Designing a minibinder against an AA1-like domain-containing protein from Sordariales

How can a small protein cover greasy side chains while also satisfying exposed, polar backbone? This site on an AA1-like domain-containing protein from Sordariales presents both, across a helix, a terminal strand and loops rich in glycine and proline. All structures and outcomes here are computed, and none has been confirmed by experiment.

The target sequence: MLKNLLILLTLPLATLSHPGGHHPNDPGHHPKPPAPRPTCPPCPPCPPANTCLTTSVTNPAWSLALSYRAFWYFTTPAHQNSWGSVTLNLTNSAIPSATVGCQADSNRLTEFFYGDQLYPCSVSDAAKAAGVGDTGFRFWGYAGGRRVEVNQTWGCGGVGVKFNAVGGVGLEGMKCTDVSWTNPNWTMGSGEFYSTRDVKCEPVSLTVKPAEERILL

The starting 70-residue binder: MRKFTKKEKKRNKKLLKKLKKKLLAHLYKQIKNLKGPEKARPEEAREKEIEKILETVEEKGIEIKDENEQ

Predicted structure:
């Protein structure tokens, strides 16, 4: 005999119970579940937790996407030219809305990049407004030992302090091809390359944790 | 691990107090137009968050530099 009341699918009111006015199961009183904690009423500007500040202190990190290419060409057996090029994009976990683009070229033989130069990155006006400051990188082009290092300053909207961090990572997982070619039909004055060597590295995506961090008052 | 001298410990405490002042100044600027209980609840919650940030800075040994003293 179930349900009695009501019945249709909509049973009574109260019910369910079976003896008494409330439950069997249903004694007359059910404890009300605890109310959810009240949310902060819409307070613009009820200050939200400052995620940028908290992240900058507890878990700063850069998400990187990086690619590398090196190219050598001989216009004659005696005339070599070469270049290396590194391109990367990075995003700071404290300011996830802003991506910074970085690029550098070098003709310094034989490895092009030696980690001894800090190359500036392009920081857009939107990224500056989001709190991104001076951003730069170092790169090591050594085959079998390629590495990147980031140096970045940033702030968190309206807060009167800045952060600076430095950190790097090895690129052992970056896969590269190294292809050489010599023109078997080359002649002096042909206008064609005598030979080429092309090192192309597939883009890698990495997370870099700062090794050093400081707060600038 | 090098132990900090007494002078270095005092300087680090001074810098941490200065950091706290800057974080609190930003907080108070954000809530200055609230009144009574509406101000007290967000202020207390945010002050606790600032204390947690300061505790983390100290625990991780994050260096604090004063721009005028570099």
């Amino acid at each position: 005999m179930l349900k009695n009341l009501l019945i249709l699918l909509t049973l009574p009111l109260a019910t369910l119970s079976h003896p008494g006015g409330h439950h069997p199961n249903d004694p007359g009183h059910h404890p009300k579940p605890p109310a959810p904690r009240p949310t902060c009423p819409p307070c613009p500007p009820c200050p939200p937790a400052n995620t940028c500040l908290t992240t900058s202190v507890t878990n700063p990190a850069w998400s990187l996407a990086l690619s590398y290419r090196a190219f050598w060409y001989f216009t004659t057996p005696a005339h070599q030219n070469s270049w290396g090029s590194v391109t990367l994009n990075l995003t700071n976990s404290a300011i996830p809305s802003a991506t910074v683009g970085c690029q550098a070229d070098s003709n310094r033989l034989t490895e092009f990049f030696y980690g001894d130069q800090l190359y500036p990155c392009s920081v857009s006006d939107a990224a500056k407004a989001a709190g991104v400051g001076d951003t730069g990188f170092r790169f090591w082009g050594y085959a079998g030992g390629r590495r990147v290092e980031v140096n970045q300053t940033w702030g968190c909207g309206g807060v009167g302090v800045k952060f600076n961090a430095v950190g790097g990572v090895g690129l052992e997982g970056m896969k590269c091809t190294d292809v050489s070619w010599t023109n078997p039909n080359w002649t002096m004055g042909s206008g064609e390359f005598y030979s080429t060597r092309d090192v192309k590295c597939e883009p890698v995506s990495l997370t870099v944790k700062p090794a050093e961090e400081r707060i600038l008052l | 691990m090098r132990k900090f001298t007494k002078k270095e410990k005092k300087r680090n405490k001074k810098l941490l107090k200065k950091l706290k002042k800057k974080l609190l100044a930003h907080l108070y600027k954000q809530i200055k137009n609230l009144k009574g209980p509406e101000k007290a609840r967000p202020e207390e919650a945010r002050e606790k968050e600032i204390e947690k940030i300061l505790e983390t800075v100290e625990e991780k040994g994050i260096e604090i530099k004063d721009e005028n003293e570099q």

At the outset, the binder's first helix lies against target Gly158 to Val161, and its second against target Leu53, Val57 and Thr58. A short binder strand pairs with the backbone of target Ile215 and Leu217. Each trial makes swaps in the working design, the best binder so far, and is compared with it.

Q: Do isoleucine 53 to leucine and threonine 56 to isoleucine weaken or strengthen the predicted grip?

A: Neither, it is essentially unchanged. On the binder's second helix, Leu53 keeps its contact with target Leu53 and Val57 and adds target Thr54. Ile56 meets target Val57 and Thr58, as threonine did. Both cover much the same surface as before, which may be why little changes. Neither swap is kept.

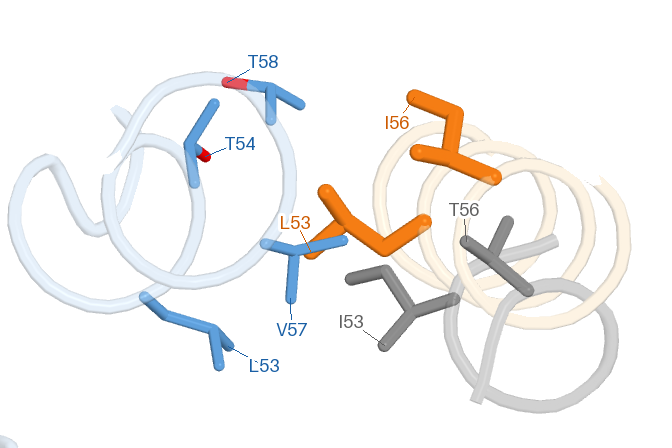
Isoleucine 53 to leucine and threonine 56 to isoleucine, with old side chains gray, new ones orange, and target Leu53, Thr54, Val57 and Thr58 blue. Each close-up shows one of several predicted models, with close polar atoms joined by dashes; some don't hold up in repeat predictions, and the text doesn't count them.

Q: Do glutamine 30 to glutamate and arginine 41 to tyrosine undermine what the working design does well?

A: No, the variant is predicted to keep pace. Binder Gln30 only grazed target Pro47, and glutamate finds no lasting partner. Binder Tyr41 reaches target Cys46, where arginine had no steady contact. These positions seem peripheral, and the working design stands.

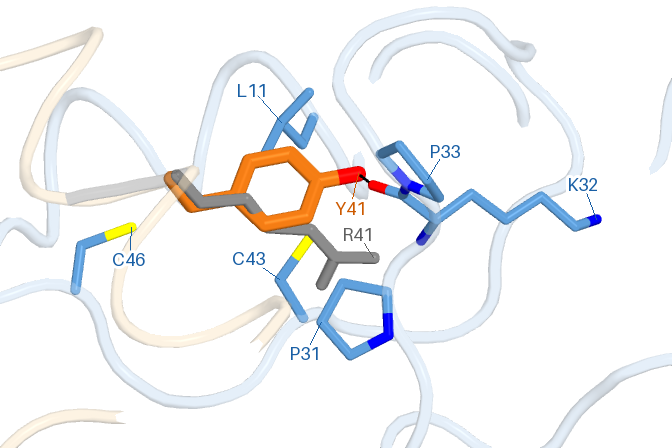
Arginine 41 to tyrosine near target Cys43 and Cys46, with the old binder overlaid on the new pose.

Q: What would you expect isoleucine 62 to valine, glutamate 63 to methionine and lysine 65 to leucine to do to binding?

A: Probably nothing, according to the prediction. The shorter binder Val62 loses target Val57 but still lies along target Glu213 to Ile215. In the binder's strand, Met63 gives up a salt bridge to target Arg214 and adds a backbone hydrogen bond to target Glu213, while Leu65 adds contact with that arginine. Backbone pairing survives, and gains may offset losses. The swaps are dropped.

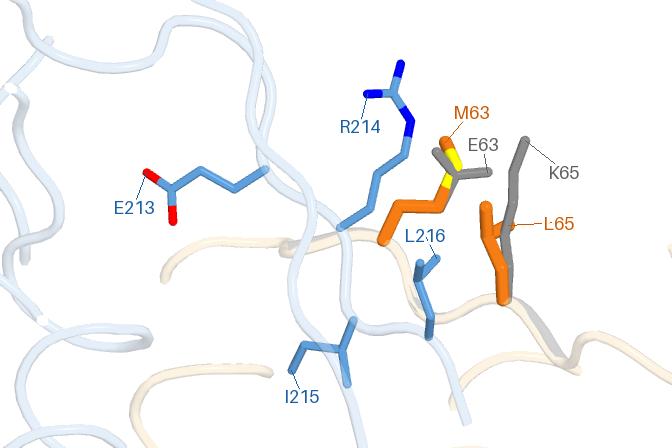
Lysine 65 to leucine and glutamate 63 to methionine beside target Glu213 to Leu216, with the old binder overlaid on the new pose.

Q: With arginine 41 to histidine, glutamate 63 to arginine and lysine 65 to isoleucine, is the variant predicted to bind less well?

A: No, about as well. Binder position 41 stays clear of the target. Binder Arg63 replaces the salt bridge with a like charge near target Arg214, while binder Ile65 rests against that arginine as well as target Leu216. The salt bridge again looks dispensable. Nothing is carried forward.

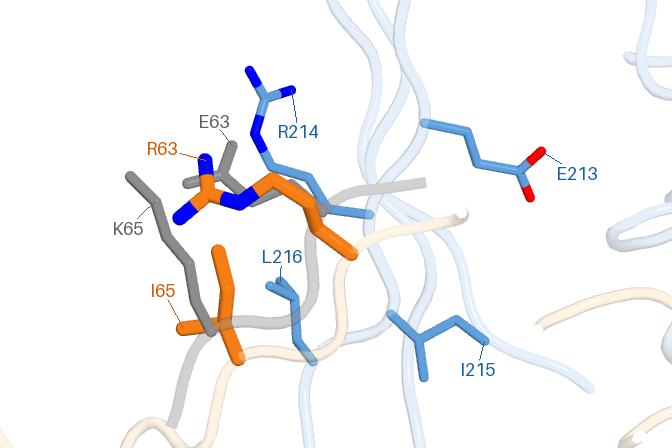
Lysine 65 to isoleucine and glutamate 63 to arginine beside target Glu213 to Leu216.

Q: Would you expect leucine 19 to phenylalanine, lysine 60 to arginine and lysine 65 to isoleucine to destabilise the complex?

A: No, the complex is predicted to be stabilised. Binder Phe19 sets a larger hydrophobic surface against leucine's old partners, target Val161, Ile215 and Leu217. Binder Arg60 keeps a hydrogen bond to the backbone of target Val57, loses the one to target Thr58 and gains a salt bridge to target Glu213. Binder Ile65 again adds target Arg214. Since Ile65 also appeared in a neutral trial, the ring and the bridge are plausible contributors, though neither is isolated. All three swaps enter the working design.

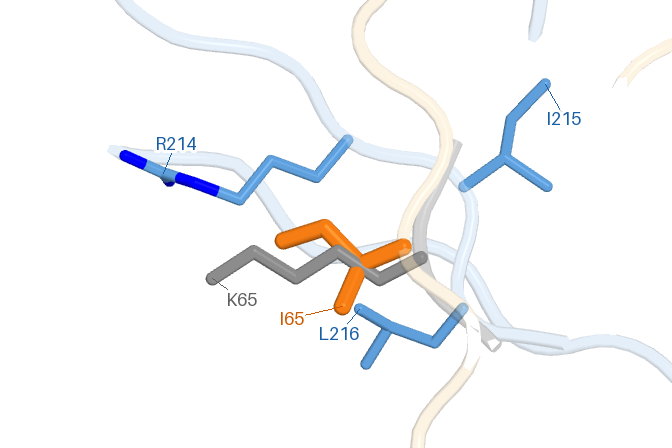
Lysine 65 to isoleucine beside target Arg214, Ile215 and Leu216.

Q: Do glutamate 63 to arginine and aspartate 66 to tyrosine weaken or strengthen the predicted grip?

A: They strengthen it. Binder Arg63 loses the salt bridge but keeps its backbone bond to target Ile215. Binder Tyr66 settles against target Leu217, which aspartate hardly reached, and a ring suits a leucine better than a carboxylate does. Binder Met1 also gains target Ala211 and Glu213, and binder Glu67 gains target Lys162, so the benefit may be spread out. Both swaps are kept.

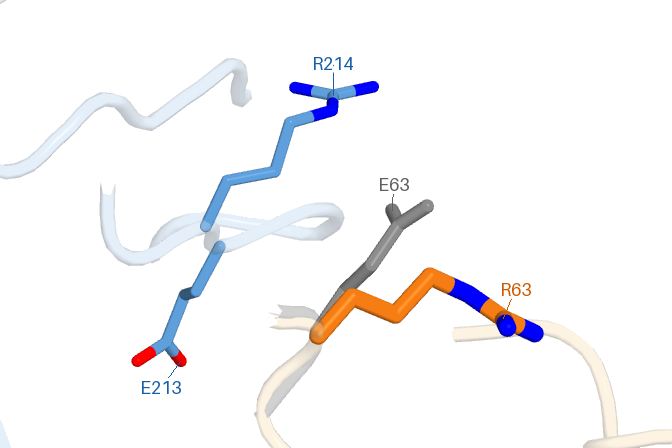
Glutamate 63 to arginine near target Glu213 and Arg214.

Q: Do leucine 15 to arginine, lysine 22 to glutamate and valine 57 to lysine undermine the working design?

A: Yes, predicted binding falls sharply, and the binder shifts. Binder Arg15 still meets target Leu217, but Glu22 loses lysine's contact with target Val161. Binder position 57 leaves target Val57 and Ile215, as the lysine turns to target Thr58 and forms a salt bridge with target Glu213. That bridge apparently cannot repay the lost hydrophobic contact. The swaps are discarded.

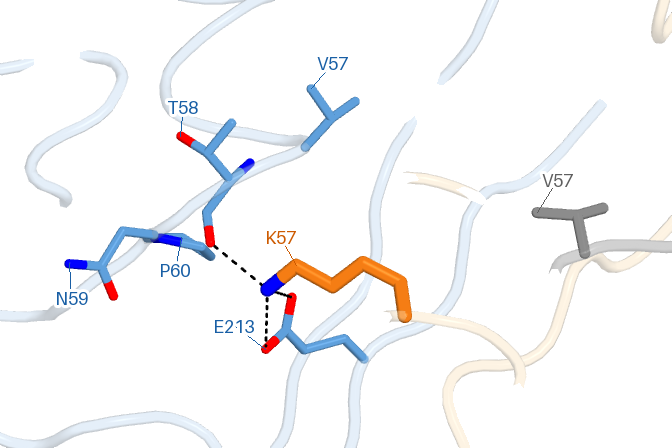
Valine 57 to lysine near target Val57, Thr58 and Glu213, with the old binder overlaid on the new pose.

Q: What would you expect from isoleucine 62 to lysine and tyrosine 66 to glutamine?

A: Probably much weaker binding, and the prediction cannot place the binder reliably. Binder Ile62 spanned target Val57 and the strand around target Ile215, while binder Tyr66 covered target Leu217. Charged or polar replacements plausibly suit those greasy partners poorly, but the new contacts are unknown. Neither swap is kept.

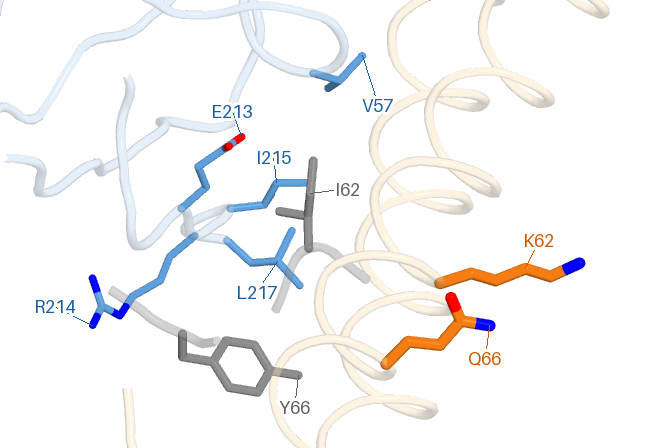
Isoleucine 62 to lysine and tyrosine 66 to glutamine, overlaid on the earlier pose near target Val57, Ile215 and Leu217.

Q: With leucine 23 to threonine and isoleucine 62 to lysine, is the variant predicted to bind less well?

A: Yes, far less well, again with no trustworthy placement. Binder Leu23 lay against target Leu53, and threonine is shorter and more polar. Binder Lys62 is common to both large losses of placement, whereas valine there was tolerated, suggesting that the position needs a nonpolar side chain. The working design stands.

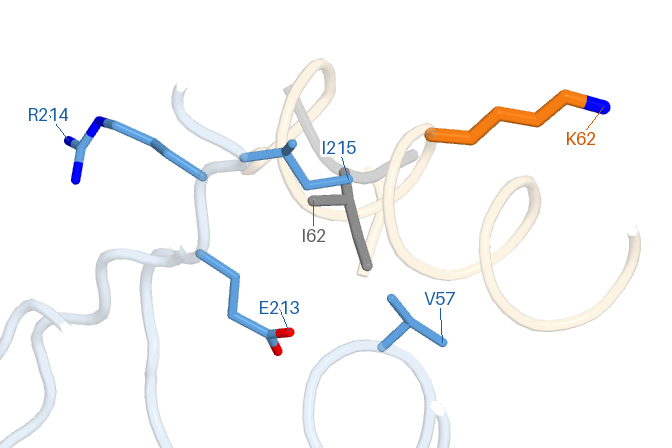
Isoleucine 62 to lysine, overlaid on the earlier pose beside target Val57 and Glu213 to Ile215.

Q: Would you expect leucine 23 to alanine and isoleucine 64 to glutamine to destabilise the complex?

A: Yes, severely in the prediction, which leaves the binder's position uncertain. Alanine is probably too short to reach target Leu53, and glutamine brings an amide where binder Ile64 met target Ile215 and Leu217. Either could be responsible, and both are dropped.

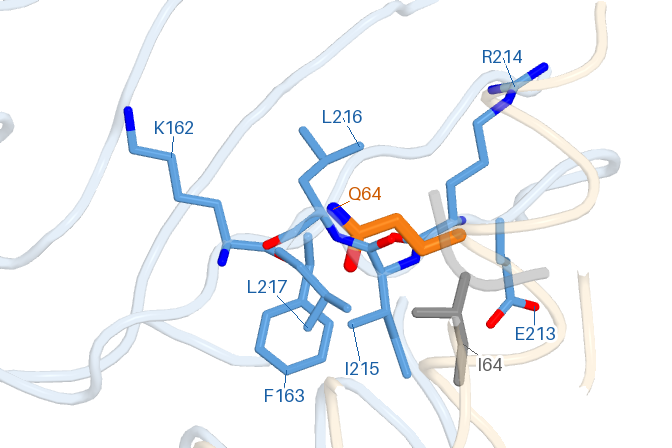
Isoleucine 64 to glutamine, overlaid on the earlier pose near target Ile215 and Leu217.

Q: Do lysine 29 to arginine and arginine 41 to histidine weaken or strengthen the predicted grip?

A: Neither, it stays about the same. Binder Arg29 adds a hydrogen bond to the backbone of target Gly158, where lysine had no steady partner, and binder position 41 remains free. A bond at the rim may gain little because water competes for it. The swaps are not kept.

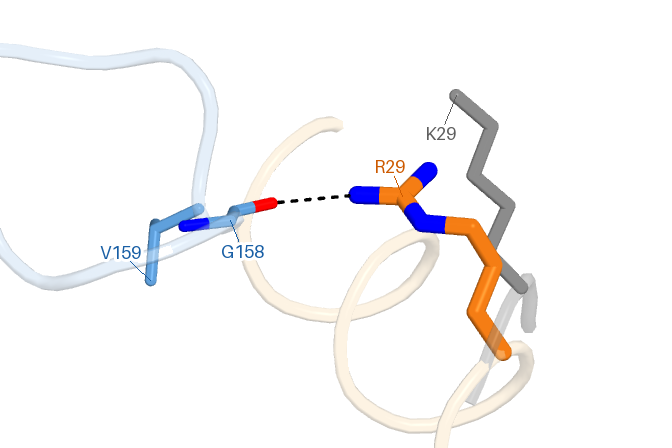
Lysine 29 to arginine near target Gly158 and Val159.

Q: Do lysine 18 to glutamate, arginine 46 to alanine and tyrosine 66 to methionine undermine the working design?

A: Yes, the predicted loss is large. Binder position 18 only brushes target Leu217 either way, and binder Met66 still contacts that leucine. The clearest local change is at binder position 46, where alanine loses arginine's hydrogen bond to the backbone of target Pro47 and its contact with target Ala49. Binder Met1 also lets go. Losing the hold on that loop may matter, though it is not tested alone. All three are discarded.

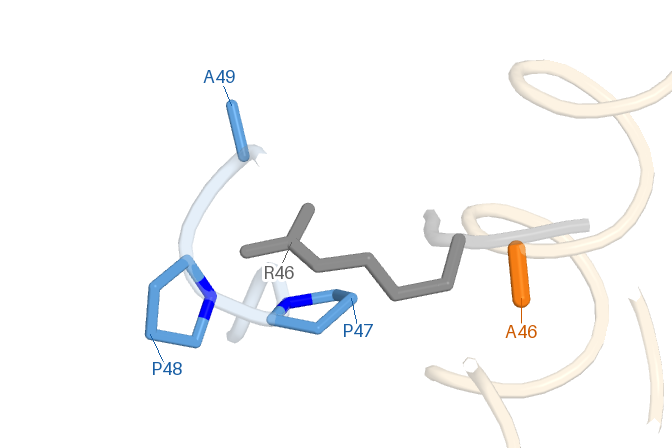
Arginine 46 to alanine near target Pro47, Pro48 and Ala49.

Q: What would you expect from glutamate 38 to histidine, arginine 46 to methionine and isoleucine 64 to proline?

A: Probably weaker binding, as modelled. Binder position 38 has no steady contact before or after. Binder Met46 is long, but its side chain cannot donate arginine's hydrogen bond, and it only skims target Pro47. Binder Pro64 largely withdraws from target Ile215 and Leu217, and proline generally fits strands poorly. The working design stands.

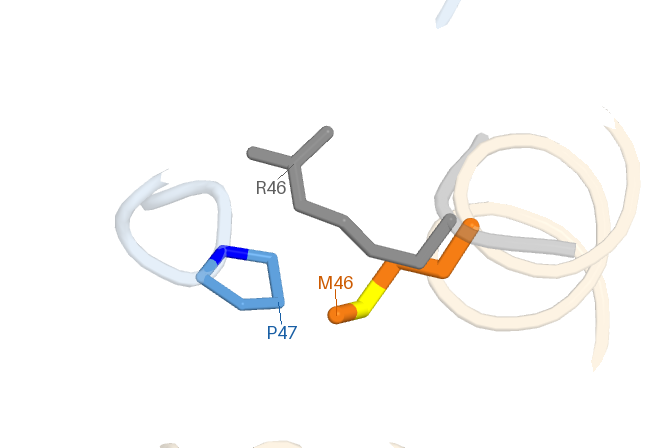
Arginine 46 to methionine near target Pro47, with the old binder overlaid on the new pose.

Q: With glutamate 49 to aspartate, valine 57 to isoleucine and arginine 63 to glutamine, is the variant predicted to bind less well?

A: Yes, far less well. Binder position 49 loses only a faint touch on target Ala49 and Asn50. Binder Ile57 keeps target Val57 and Ile215, and binder Gln63 keeps its backbone bond. Binder Gln70 loses contact with target Asn164 and Leu216, but the contacts do not explain so large a fall. The swaps are dropped.

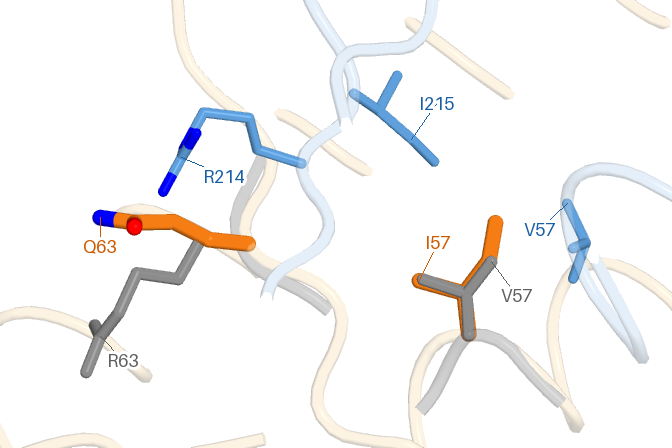
Arginine 63 to glutamine and valine 57 to isoleucine near target Val57, Arg214 and Ile215, with the old binder overlaid on the new pose.

Q: Would you expect arginine 41 to histidine and glutamine 70 to phenylalanine to destabilise the complex?

A: No, predicted stability stays about the same. Binder His41 again finds no partner. At the binder's tail, Phe70 gives up a hydrogen bond to target Asn164, still touches it and target Leu216, and adds target Arg214. The trade looks even, and neither swap is kept.

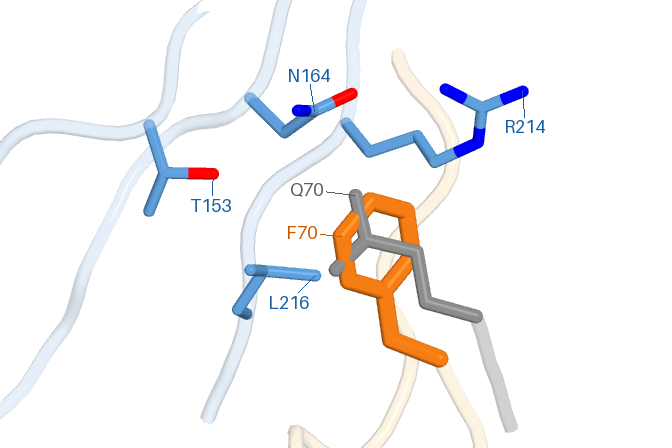
Glutamine 70 to phenylalanine among target Thr153, Asn164, Arg214 and Leu216.

Q: Do histidine 26 to threonine and tyrosine 66 to methionine weaken or strengthen the predicted grip?

A: They weaken it. Binder Thr26 keeps the hydrogen bond to the backbone of target Gly158 and still meets target Val159, but no longer lies against the glycine. Binder Met66 retains target Leu217, while binder Glu67 loses target Leu216. Each swap removes a ring, perhaps covering less surface. Both are discarded.

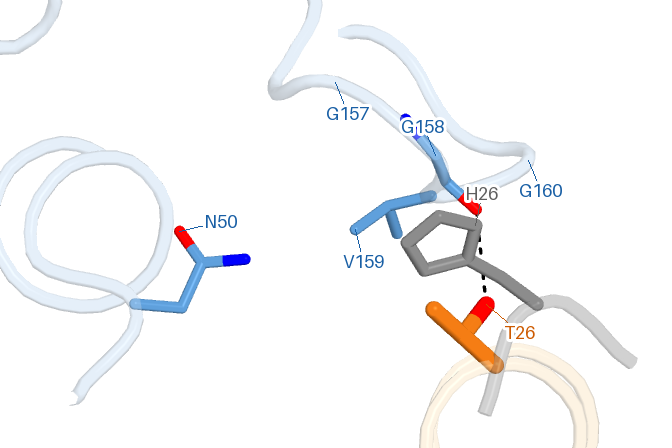
Histidine 26 to threonine near target Asn50 and Gly157 to Gly160.

Q: Do arginine 60 to lysine and isoleucine 64 to proline undermine the working design?

A: Yes, predicted binding is weaker. Binder Lys60 bonds to the backbone of target Val57 and Thr58 but loses the salt bridge to target Glu213. Binder Pro64 again gives up isoleucine's hydrophobic contacts. Proline appears in an earlier loss too, so the bridge's share is unclear. Neither swap is kept.

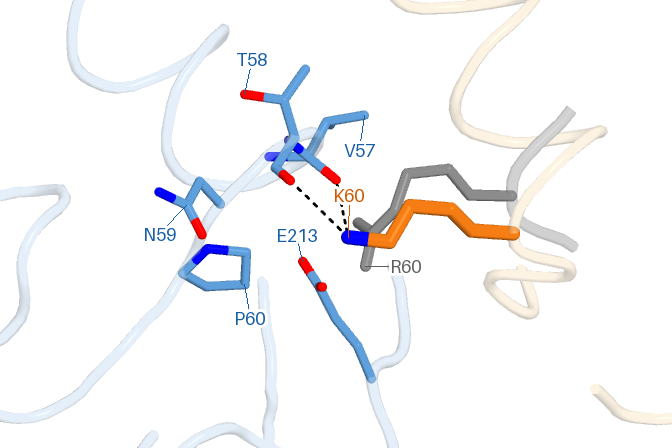
Arginine 60 to lysine near target Val57, Thr58 and Glu213.

Q: What would you expect from methionine 1 to leucine, lysine 22 to isoleucine and leucine 23 to tyrosine?

A: Probably weaker binding, in the prediction. Binder Leu1 touches target Ala211 to Glu213 but loses the backbone bond to Ala211. Binder Ile22 adds target Gly160 to its contact with target Val161, and binder Tyr23 still meets target Leu53. Elsewhere, binder Phe19 loses target Leu217 and binder Arg46 loses its hydrogen bond, suggesting that the new shapes disturb the helices' seating. The swaps are dropped.

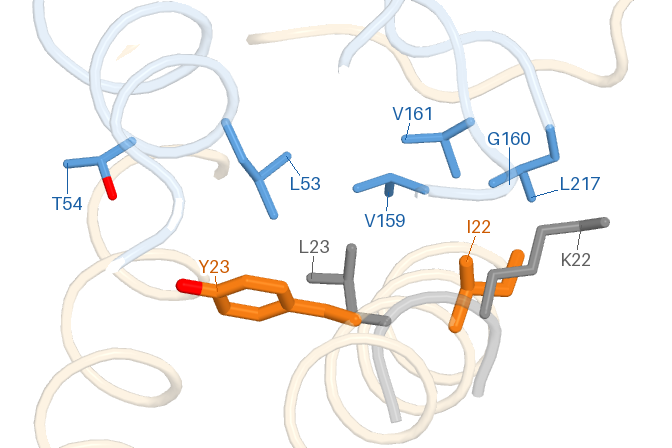
Lysine 22 to isoleucine and leucine 23 to tyrosine near target Leu53 and Val159 to Val161.

The best design overall carries leucine 19 to phenylalanine, lysine 60 to arginine, glutamate 63 to arginine, lysine 65 to isoleucine and aspartate 66 to tyrosine. It is predicted to bind far better than the start, with a confidently modelled interface.

Its sequence: MRKFTKKEKKRNKKLLKKFKKKLLAHLYKQIKNLKGPEKARPEEAREKEIEKILETVEERGIRIIYENEQ

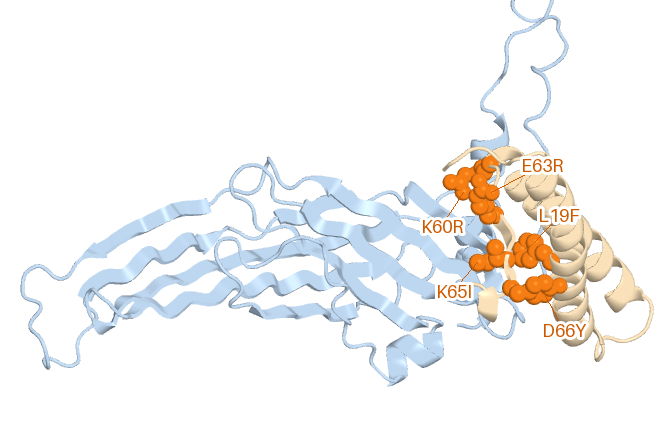
The final complex, with the target pale blue, the binder pale orange and side chains that differ from the start as orange spheres.

What does this target want? Since swaps always came in groups, each preference is an inference. The predictions favor a hydrophobic core over target Leu53, Val57, Val161, Ile215 and Leu217, supplied by binder Phe19, Leu23, Val57, Ile62 and Ile64, with an aromatic ring at binder position 66. They favor a binder strand paired with the backbone of target Ile215 and Leu217, where position 63 need not be acidic. Around that core they favor long or ringed hydrogen-bond donors, with binder His26 at target Gly158, binder Arg46 at target Pro47, and binder Arg60 reaching target Val57 and Glu213.

They disfavor lysine at binder positions 57 and 62, glutamine or proline at 64, and either shrinking or enlarging binder Leu23. Even isoleucine at binder position 57 accompanies a large loss, while added rim contacts from binder positions 29, 41 and 70 bring no clear predicted gain.